The starting design was a 67-residue minibinder modelled against a DUF938 domain-containing protein from Eutetramitia. It laid its second helix across a largely hydrophobic face of the target and paired a short strand with the edge of the target's sheet.

Target sequence: MSFSSNYSEAAERNKEPIRQNSSSRRILEIASGYGQHVSHFARSFPSYEFQPSELTSQSFESIVERCKDLNNVQAPIIVDISQEWEEVINHLKEEGANGLDNSTKFHSIIAINLLHISPWKTTLMLMQNASQLLQDNNEEGGYLFIYGPFNVNHEFTSEGNKNFDEHLKSRCEEWGIRDVQDVEKEANLYGLKLLERISMPANNFTLVFKKMSTSKIE

Starting design: MPKRVRSFSLKEAKAIVKAAKKEGKLDYFDVDDFDDDDDDDFDDDDDDGYLYYILVILAVLVIYLFR

Along that helix, binder Ile57, Leu58, Val60 and Leu61 covered a patch that included target Phe41, Phe45 and Phe145. The binder's strand ran beside target Arg197 and Ser199, and a binder loop reached target Ser44. Nothing was assayed: all structures and effects on binding were predicted by a model. Each mutant was compared with the best design up to that point, the working design.

For tyrosine 64 to alanine, predicted binding was lower. The tyrosine, near the end of the second helix, had rested against target Tyr143, Phe145 and Val208 and hydrogen-bonded to target Glu196. Alanine still touched Phe145 and made a backbone hydrogen bond to Tyr143, but reached neither Val208 nor Glu196. The site appeared to reward a large ring with a polar tip, and tyrosine was retained.

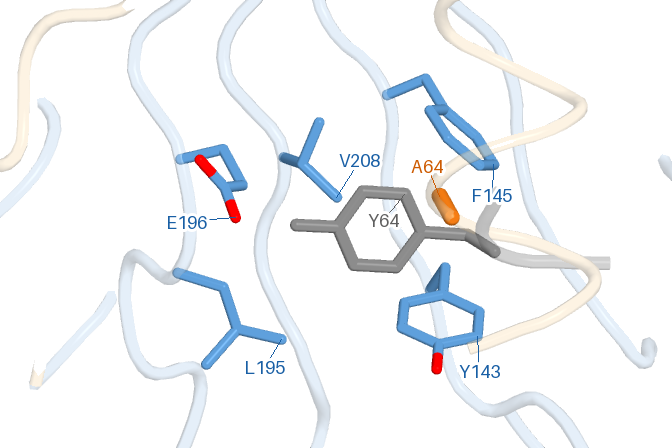
Tyrosine 64 to alanine near target Tyr143, Phe145, Glu196 and Val208, with the old side chain in gray, the new one in orange and target residues in blue. Dashes in these pictures mark polar contacts in a single prediction; the text counts only contacts that most of the models share.

Swapping phenylalanine 8 to tyrosine and leucine 65 to tyrosine brought a large loss of predicted affinity. The model could no longer place the binder reliably. Previously, binder Phe8 had lain against target Ile198, and binder Leu65 among target Ile27, Phe45 and Tyr48. Extra bulk or a hydroxyl may have been hard to accommodate at either site, but the two swaps could not be separated, and both were discarded.

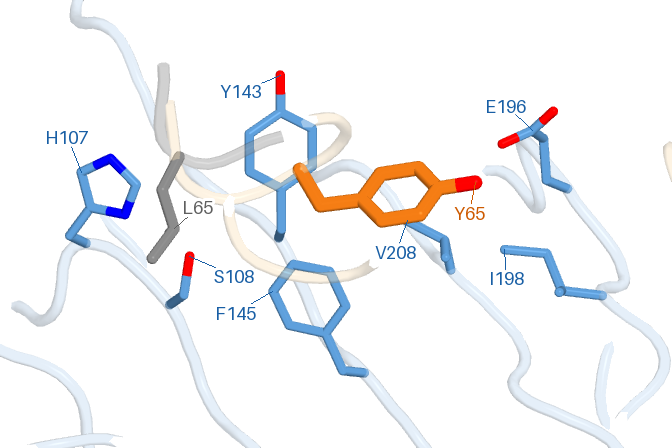
Leucine 65 to tyrosine, with the mutant laid onto the earlier pose, near target His107, Ser108, Tyr143 and Phe145.

According to the structural model, valine 5 to leucine with valine 60 to isoleucine left binding essentially unaffected. In the strand, leucine leaned on target Arg197, which valine had only grazed. In the helix, isoleucine preserved the contacts with target Phe145 and Ile198 and added target Thr206. The slightly larger side chains seemed to fit without benefit, so the working design stood.

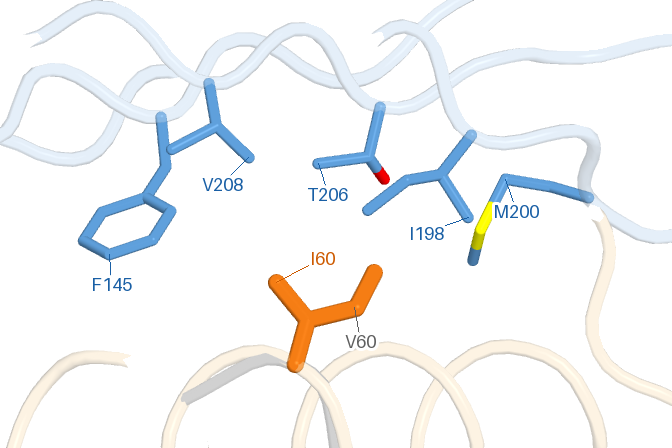
Valine 60 to isoleucine beside target Phe145, Ile198 and Thr206.

Tyrosine 28 to arginine weakened predicted binding. The loop tyrosine had lain against target Arg43, whereas arginine found no lasting partner, and the backbone hydrogen bond from binder Asp27 to target Ser44 also disappeared. Replacing a ring with a positive charge beside a target arginine plausibly pushed the loop away. The swap was dropped.

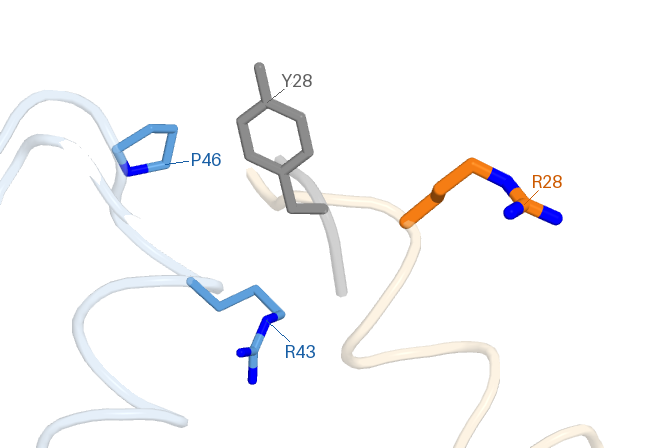
Tyrosine 28 to arginine beside target Arg43 and Pro46.

For serine 7 to aspartate with leucine 65 to methionine, binding was expected to be lower. Aspartate hydrogen-bonded to target Ser199, which the strand's serine had only brushed. Methionine kept leucine's contacts with target Ile27 and Tyr48 but exchanged target Phe45 for His107. Leaving Phe45 may have cost more than the new bond returned, although neither swap was tested alone. Neither was kept.

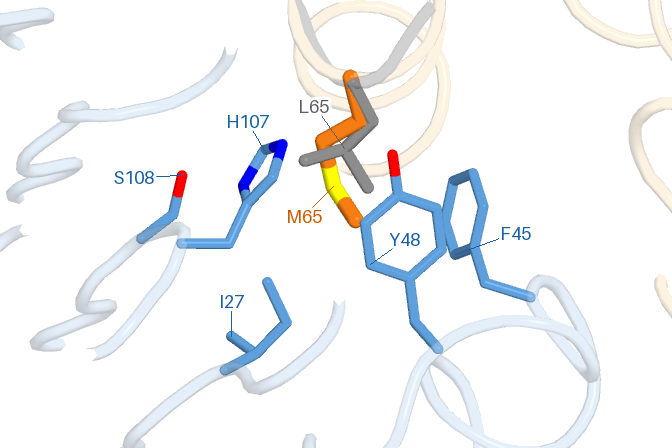
Leucine 65 to methionine among target Ile27, Phe45, Tyr48 and His107.

The mutant combining leucine 26 to valine and tyrosine 53 to glutamate gained predicted affinity. In the loop, valine met target Ser44 and Phe45 as leucine had. Early in the second helix, glutamate gave up the ring's packing against target His37 and Pro201, but kept a hydrogen bond to His37, stayed against target Tyr147 and added a hydrogen bond to target Asn113. Binder Phe8 also gained a backbone hydrogen bond to target Ser199 and contact with Met200. A carboxylate may have suited the polar site, though the gain belonged to the pair. This became the working design.

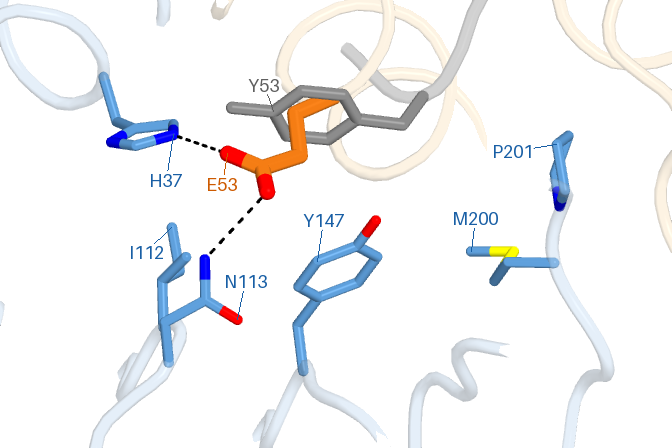
Tyrosine 53 to glutamate near target His37, Asn113 and Tyr147.

In the model, arginine 67 to methionine left binding about the same. The terminal arginine had only skimmed target Tyr143, and methionine settled against nothing on the target. The position seemed to contribute little, and arginine remained.

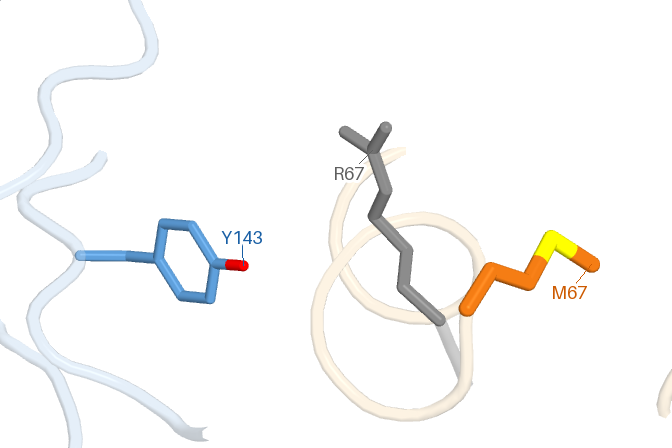
Arginine 67 to methionine near target Tyr143.

Aspartate 47 to asparagine with valine 60 to leucine greatly weakened predicted binding. The loop aspartate had been at the very edge of contact with target Arg66, and asparagine had no stable partner. Binder Val60 by then touched target Phe145, Ile198 and Thr206; leucine lost Phe145, while binder Phe8 and Val56 lost target Met200 and Pro201, respectively. Since isoleucine had been tolerated, the site may prefer a side chain branched close to the backbone, though the lost charge at position 47 could also have mattered. The pair was set aside.

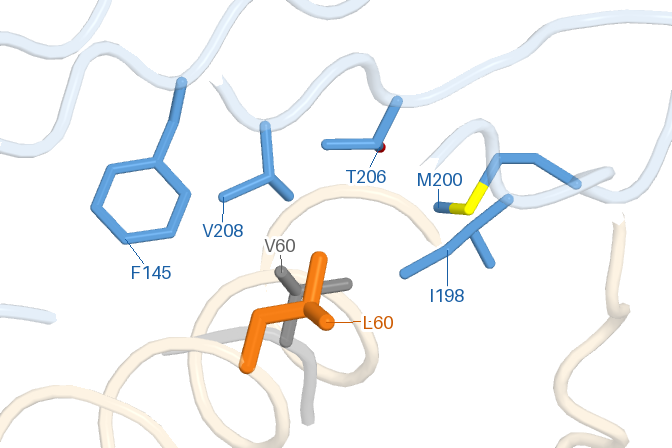
Valine 60 to leucine among target Phe145, Ile198 and Thr206.

For phenylalanine 8 to valine with serine 9 to isoleucine, modelled binding was lower. Binder Phe8 had covered target Ile198 and Met200 and bonded through its backbone to target Ser199, while binder Ser9 had grazed target Pro201. Neither replacement held on to the target. Binder Lys3 and Arg4 lost contacts too, including the lysine's salt bridge to target Glu184, suggesting that the whole segment had loosened. The working design was unchanged.

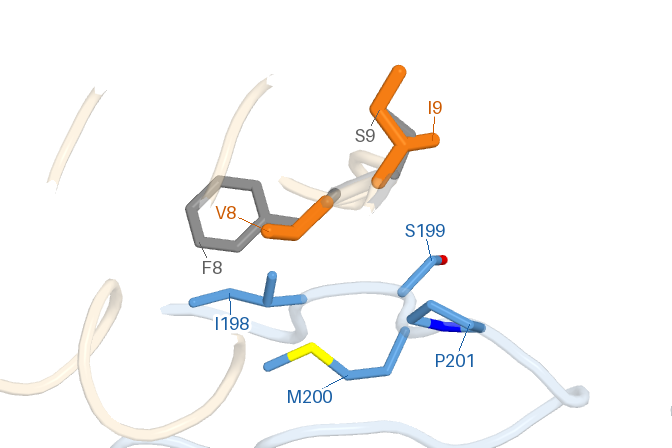
Phenylalanine 8 to valine and serine 9 to isoleucine beside target Ile198, Ser199, Met200 and Pro201.

Aspartate 27 to glutamate produced a gain in predicted affinity. The loop kept its backbone hydrogen bond to target Ser44, and glutamate lay against target Pro46, which aspartate did not reach in the working design. Binder Val26 slipped off Ser44. The extra methylene probably offered the proline more surface without altering the charge, and the swap was carried forward.

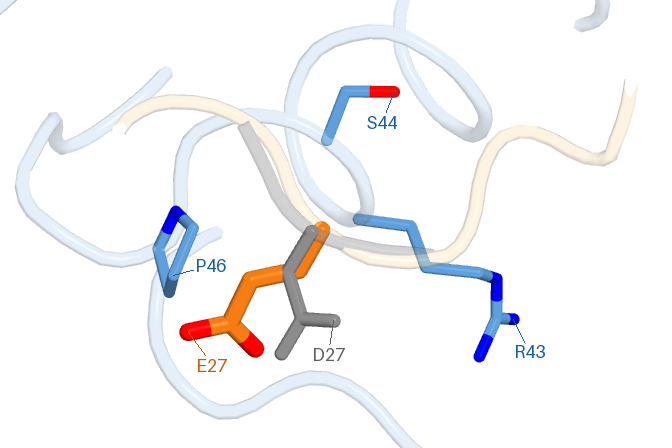
Aspartate 27 to glutamate beside target Arg43, Ser44 and Pro46.

According to the model, arginine 4 to valine with arginine 6 to histidine decreased binding. Both strand positions kept their backbone hydrogen bonds to the target's sheet and still touched target Glu196. However, the salt bridge from binder Arg6 to that glutamate became an ordinary hydrogen bond from histidine. Removing positive charge beside an acidic residue was the likely cost, and both arginines stayed.

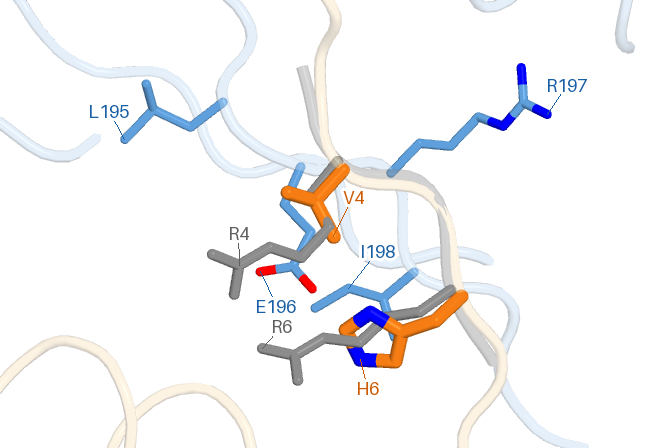
Arginine 4 to valine and arginine 6 to histidine along target Leu195, Glu196, Arg197 and Ile198.

Leucine 61 to phenylalanine weakened computed binding. The ring met the same target residues as leucine, namely Phe41, Phe45, Ile110 and Phe145, but binder Leu65 lost target Phe45 and binder Lys3 lost target Leu195. Leucine may already have filled this central pocket, so that more bulk disturbed the fit. It was retained.

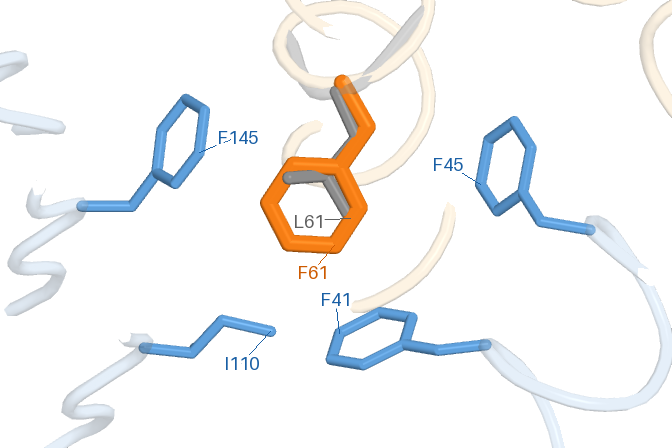
Leucine 61 to phenylalanine among target Phe41, Phe45, Ile110 and Phe145.

For proline 2 to methionine with phenylalanine 66 to tryptophan, predicted binding was lower. The proline had made only glancing contact with target Leu195, while the phenylalanine, at the end of the helix, had rested on target Phe45. Neither new side chain engaged the target consistently. Losing the aromatic contact seemed the likelier cause, but it was not isolated, and both swaps were dropped.

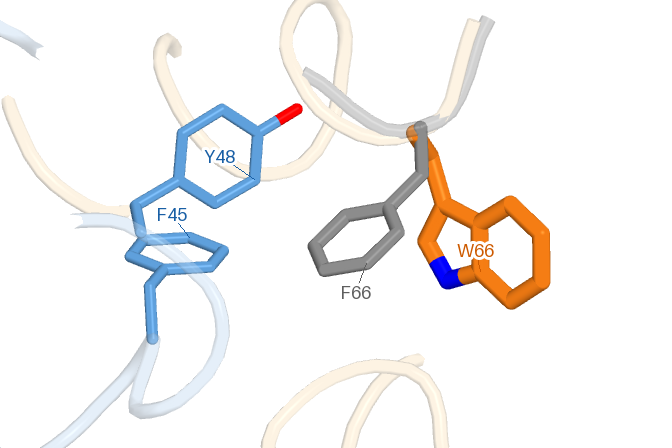
Phenylalanine 66 to tryptophan near target Phe45 and Tyr48.

Lysine 3 to phenylalanine with phenylalanine 8 to methionine gave a predicted affinity gain. The new ring, just before the strand, gave up lysine's salt bridge but lay against target Glu184, Leu194, Leu195 and, newly, Arg197. Methionine kept the backbone hydrogen bond to target Ser199 while losing the contacts with target Ile198 and Met200. Broader nonpolar coverage at position 3 may have outweighed these losses, though neither swap could be credited alone. The pair entered the working design.

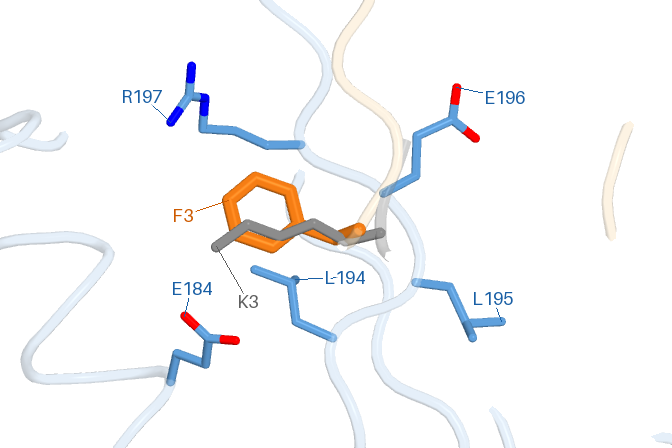
Lysine 3 to phenylalanine near target Glu184, Leu194, Leu195 and Arg197.

The model indicated that aspartate 46 to serine with leucine 58 to isoleucine left binding about the same. Loop position 46 had no regular partner on the target in either form. In the helix, isoleucine kept target Phe41 and Phe45 and lost only Ser44. The mutant was not adopted.

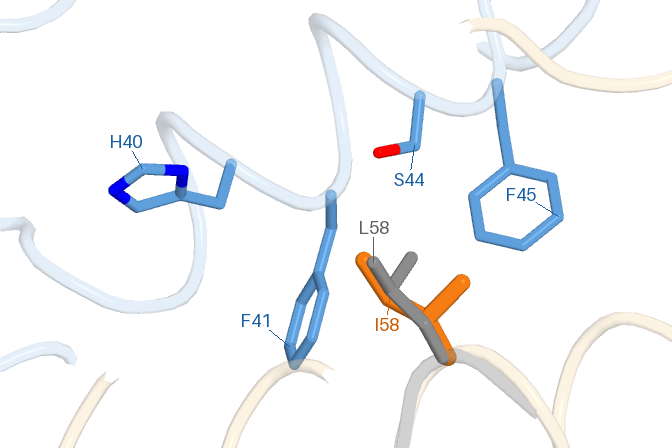
Leucine 58 to isoleucine, in the double mutant, near target Phe41, Ser44 and Phe45.

Leucine 58 to isoleucine alone also left predicted binding unchanged, and again released target Ser44 while holding both phenylalanines. Elsewhere, binder Met8 touched target Met200, binder Glu53 hydrogen-bonded to target Tyr147, and binder Arg4 lost a salt bridge to target Glu196. Either isomer apparently covered the aromatic patch adequately, and leucine stayed.

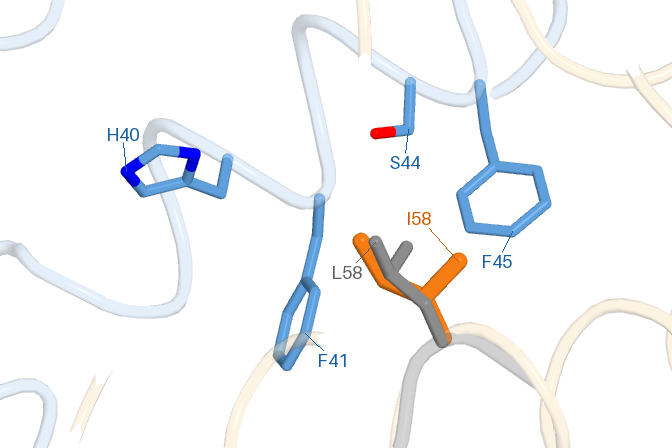
Leucine 58 to isoleucine, as a single swap, near target His40, Phe41, Ser44 and Phe45.

For aspartate 41 to tyrosine, predicted binding was steady. Neither side chain engaged the target from this acidic loop, which probably explained why so different a residue made little difference. The swap was not kept.

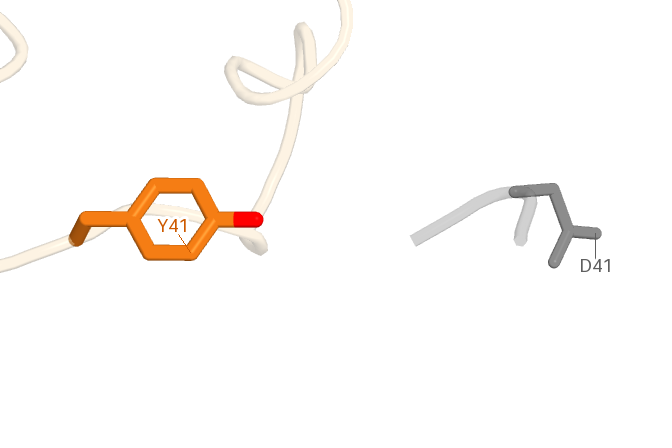
Aspartate 41 to tyrosine, with the old binder laid onto the new pose and no target residue close enough to draw.

The best design overall thus carried lysine 3 to phenylalanine, phenylalanine 8 to methionine, leucine 26 to valine, aspartate 27 to glutamate and tyrosine 53 to glutamate. Its predicted binding was far better than that of the starting design, and its interface was modelled with confidence.

Final design: MPFRVRSMSLKEAKAIVKAAKKEGKVEYFDVDDFDDDDDDDFDDDDDDGYLYEILVILAVLVIYLFR

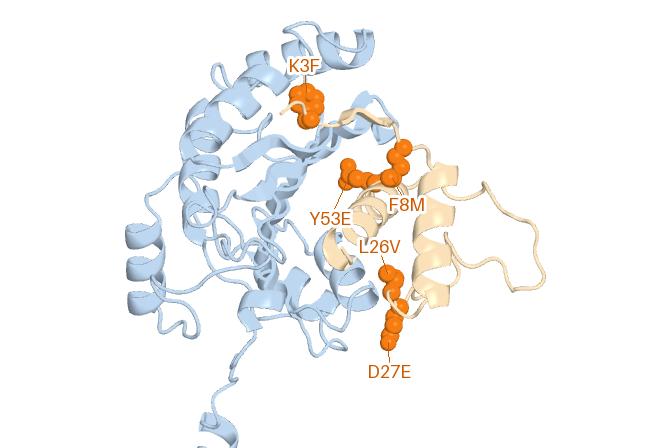
The final complex, with the target in pale blue, the binder in pale orange and the side chains that differ from the start as orange spheres.

Taken together, the predictions favored a helix presenting medium-sized aliphatic side chains to target Phe41, Phe45 and Phe145. On the binder, this meant the original isoleucine at 57, leucine or isoleucine at 58, valine or isoleucine at 60, and leucine at 61 and 65. Tyr64 bridged hydrophobic residues and target Glu196, and Phe66 rested on target Phe45. At the polar margin, the favored design had Glu53 facing target His37 and Asn113, with Val26 and Glu27 in the loop beside target Ser44 and Pro46. Along the sheet edge it had backbone pairing, arginines at 4 and 6 beside target Glu196, and Phe3 together with Met8.

The predictions argued against shrinking binder Tyr64, enlarging Leu61 or placing arginine at 28. With less certainty, because the swaps came in pairs, they also disfavored losing the strand's arginines, tyrosine or valine at 8, leucine at 60, tyrosine or methionine at 65, and tryptophan at 66. Swaps at binder positions 41, 46 and 67, which lay largely clear of the target, offered no predicted benefit.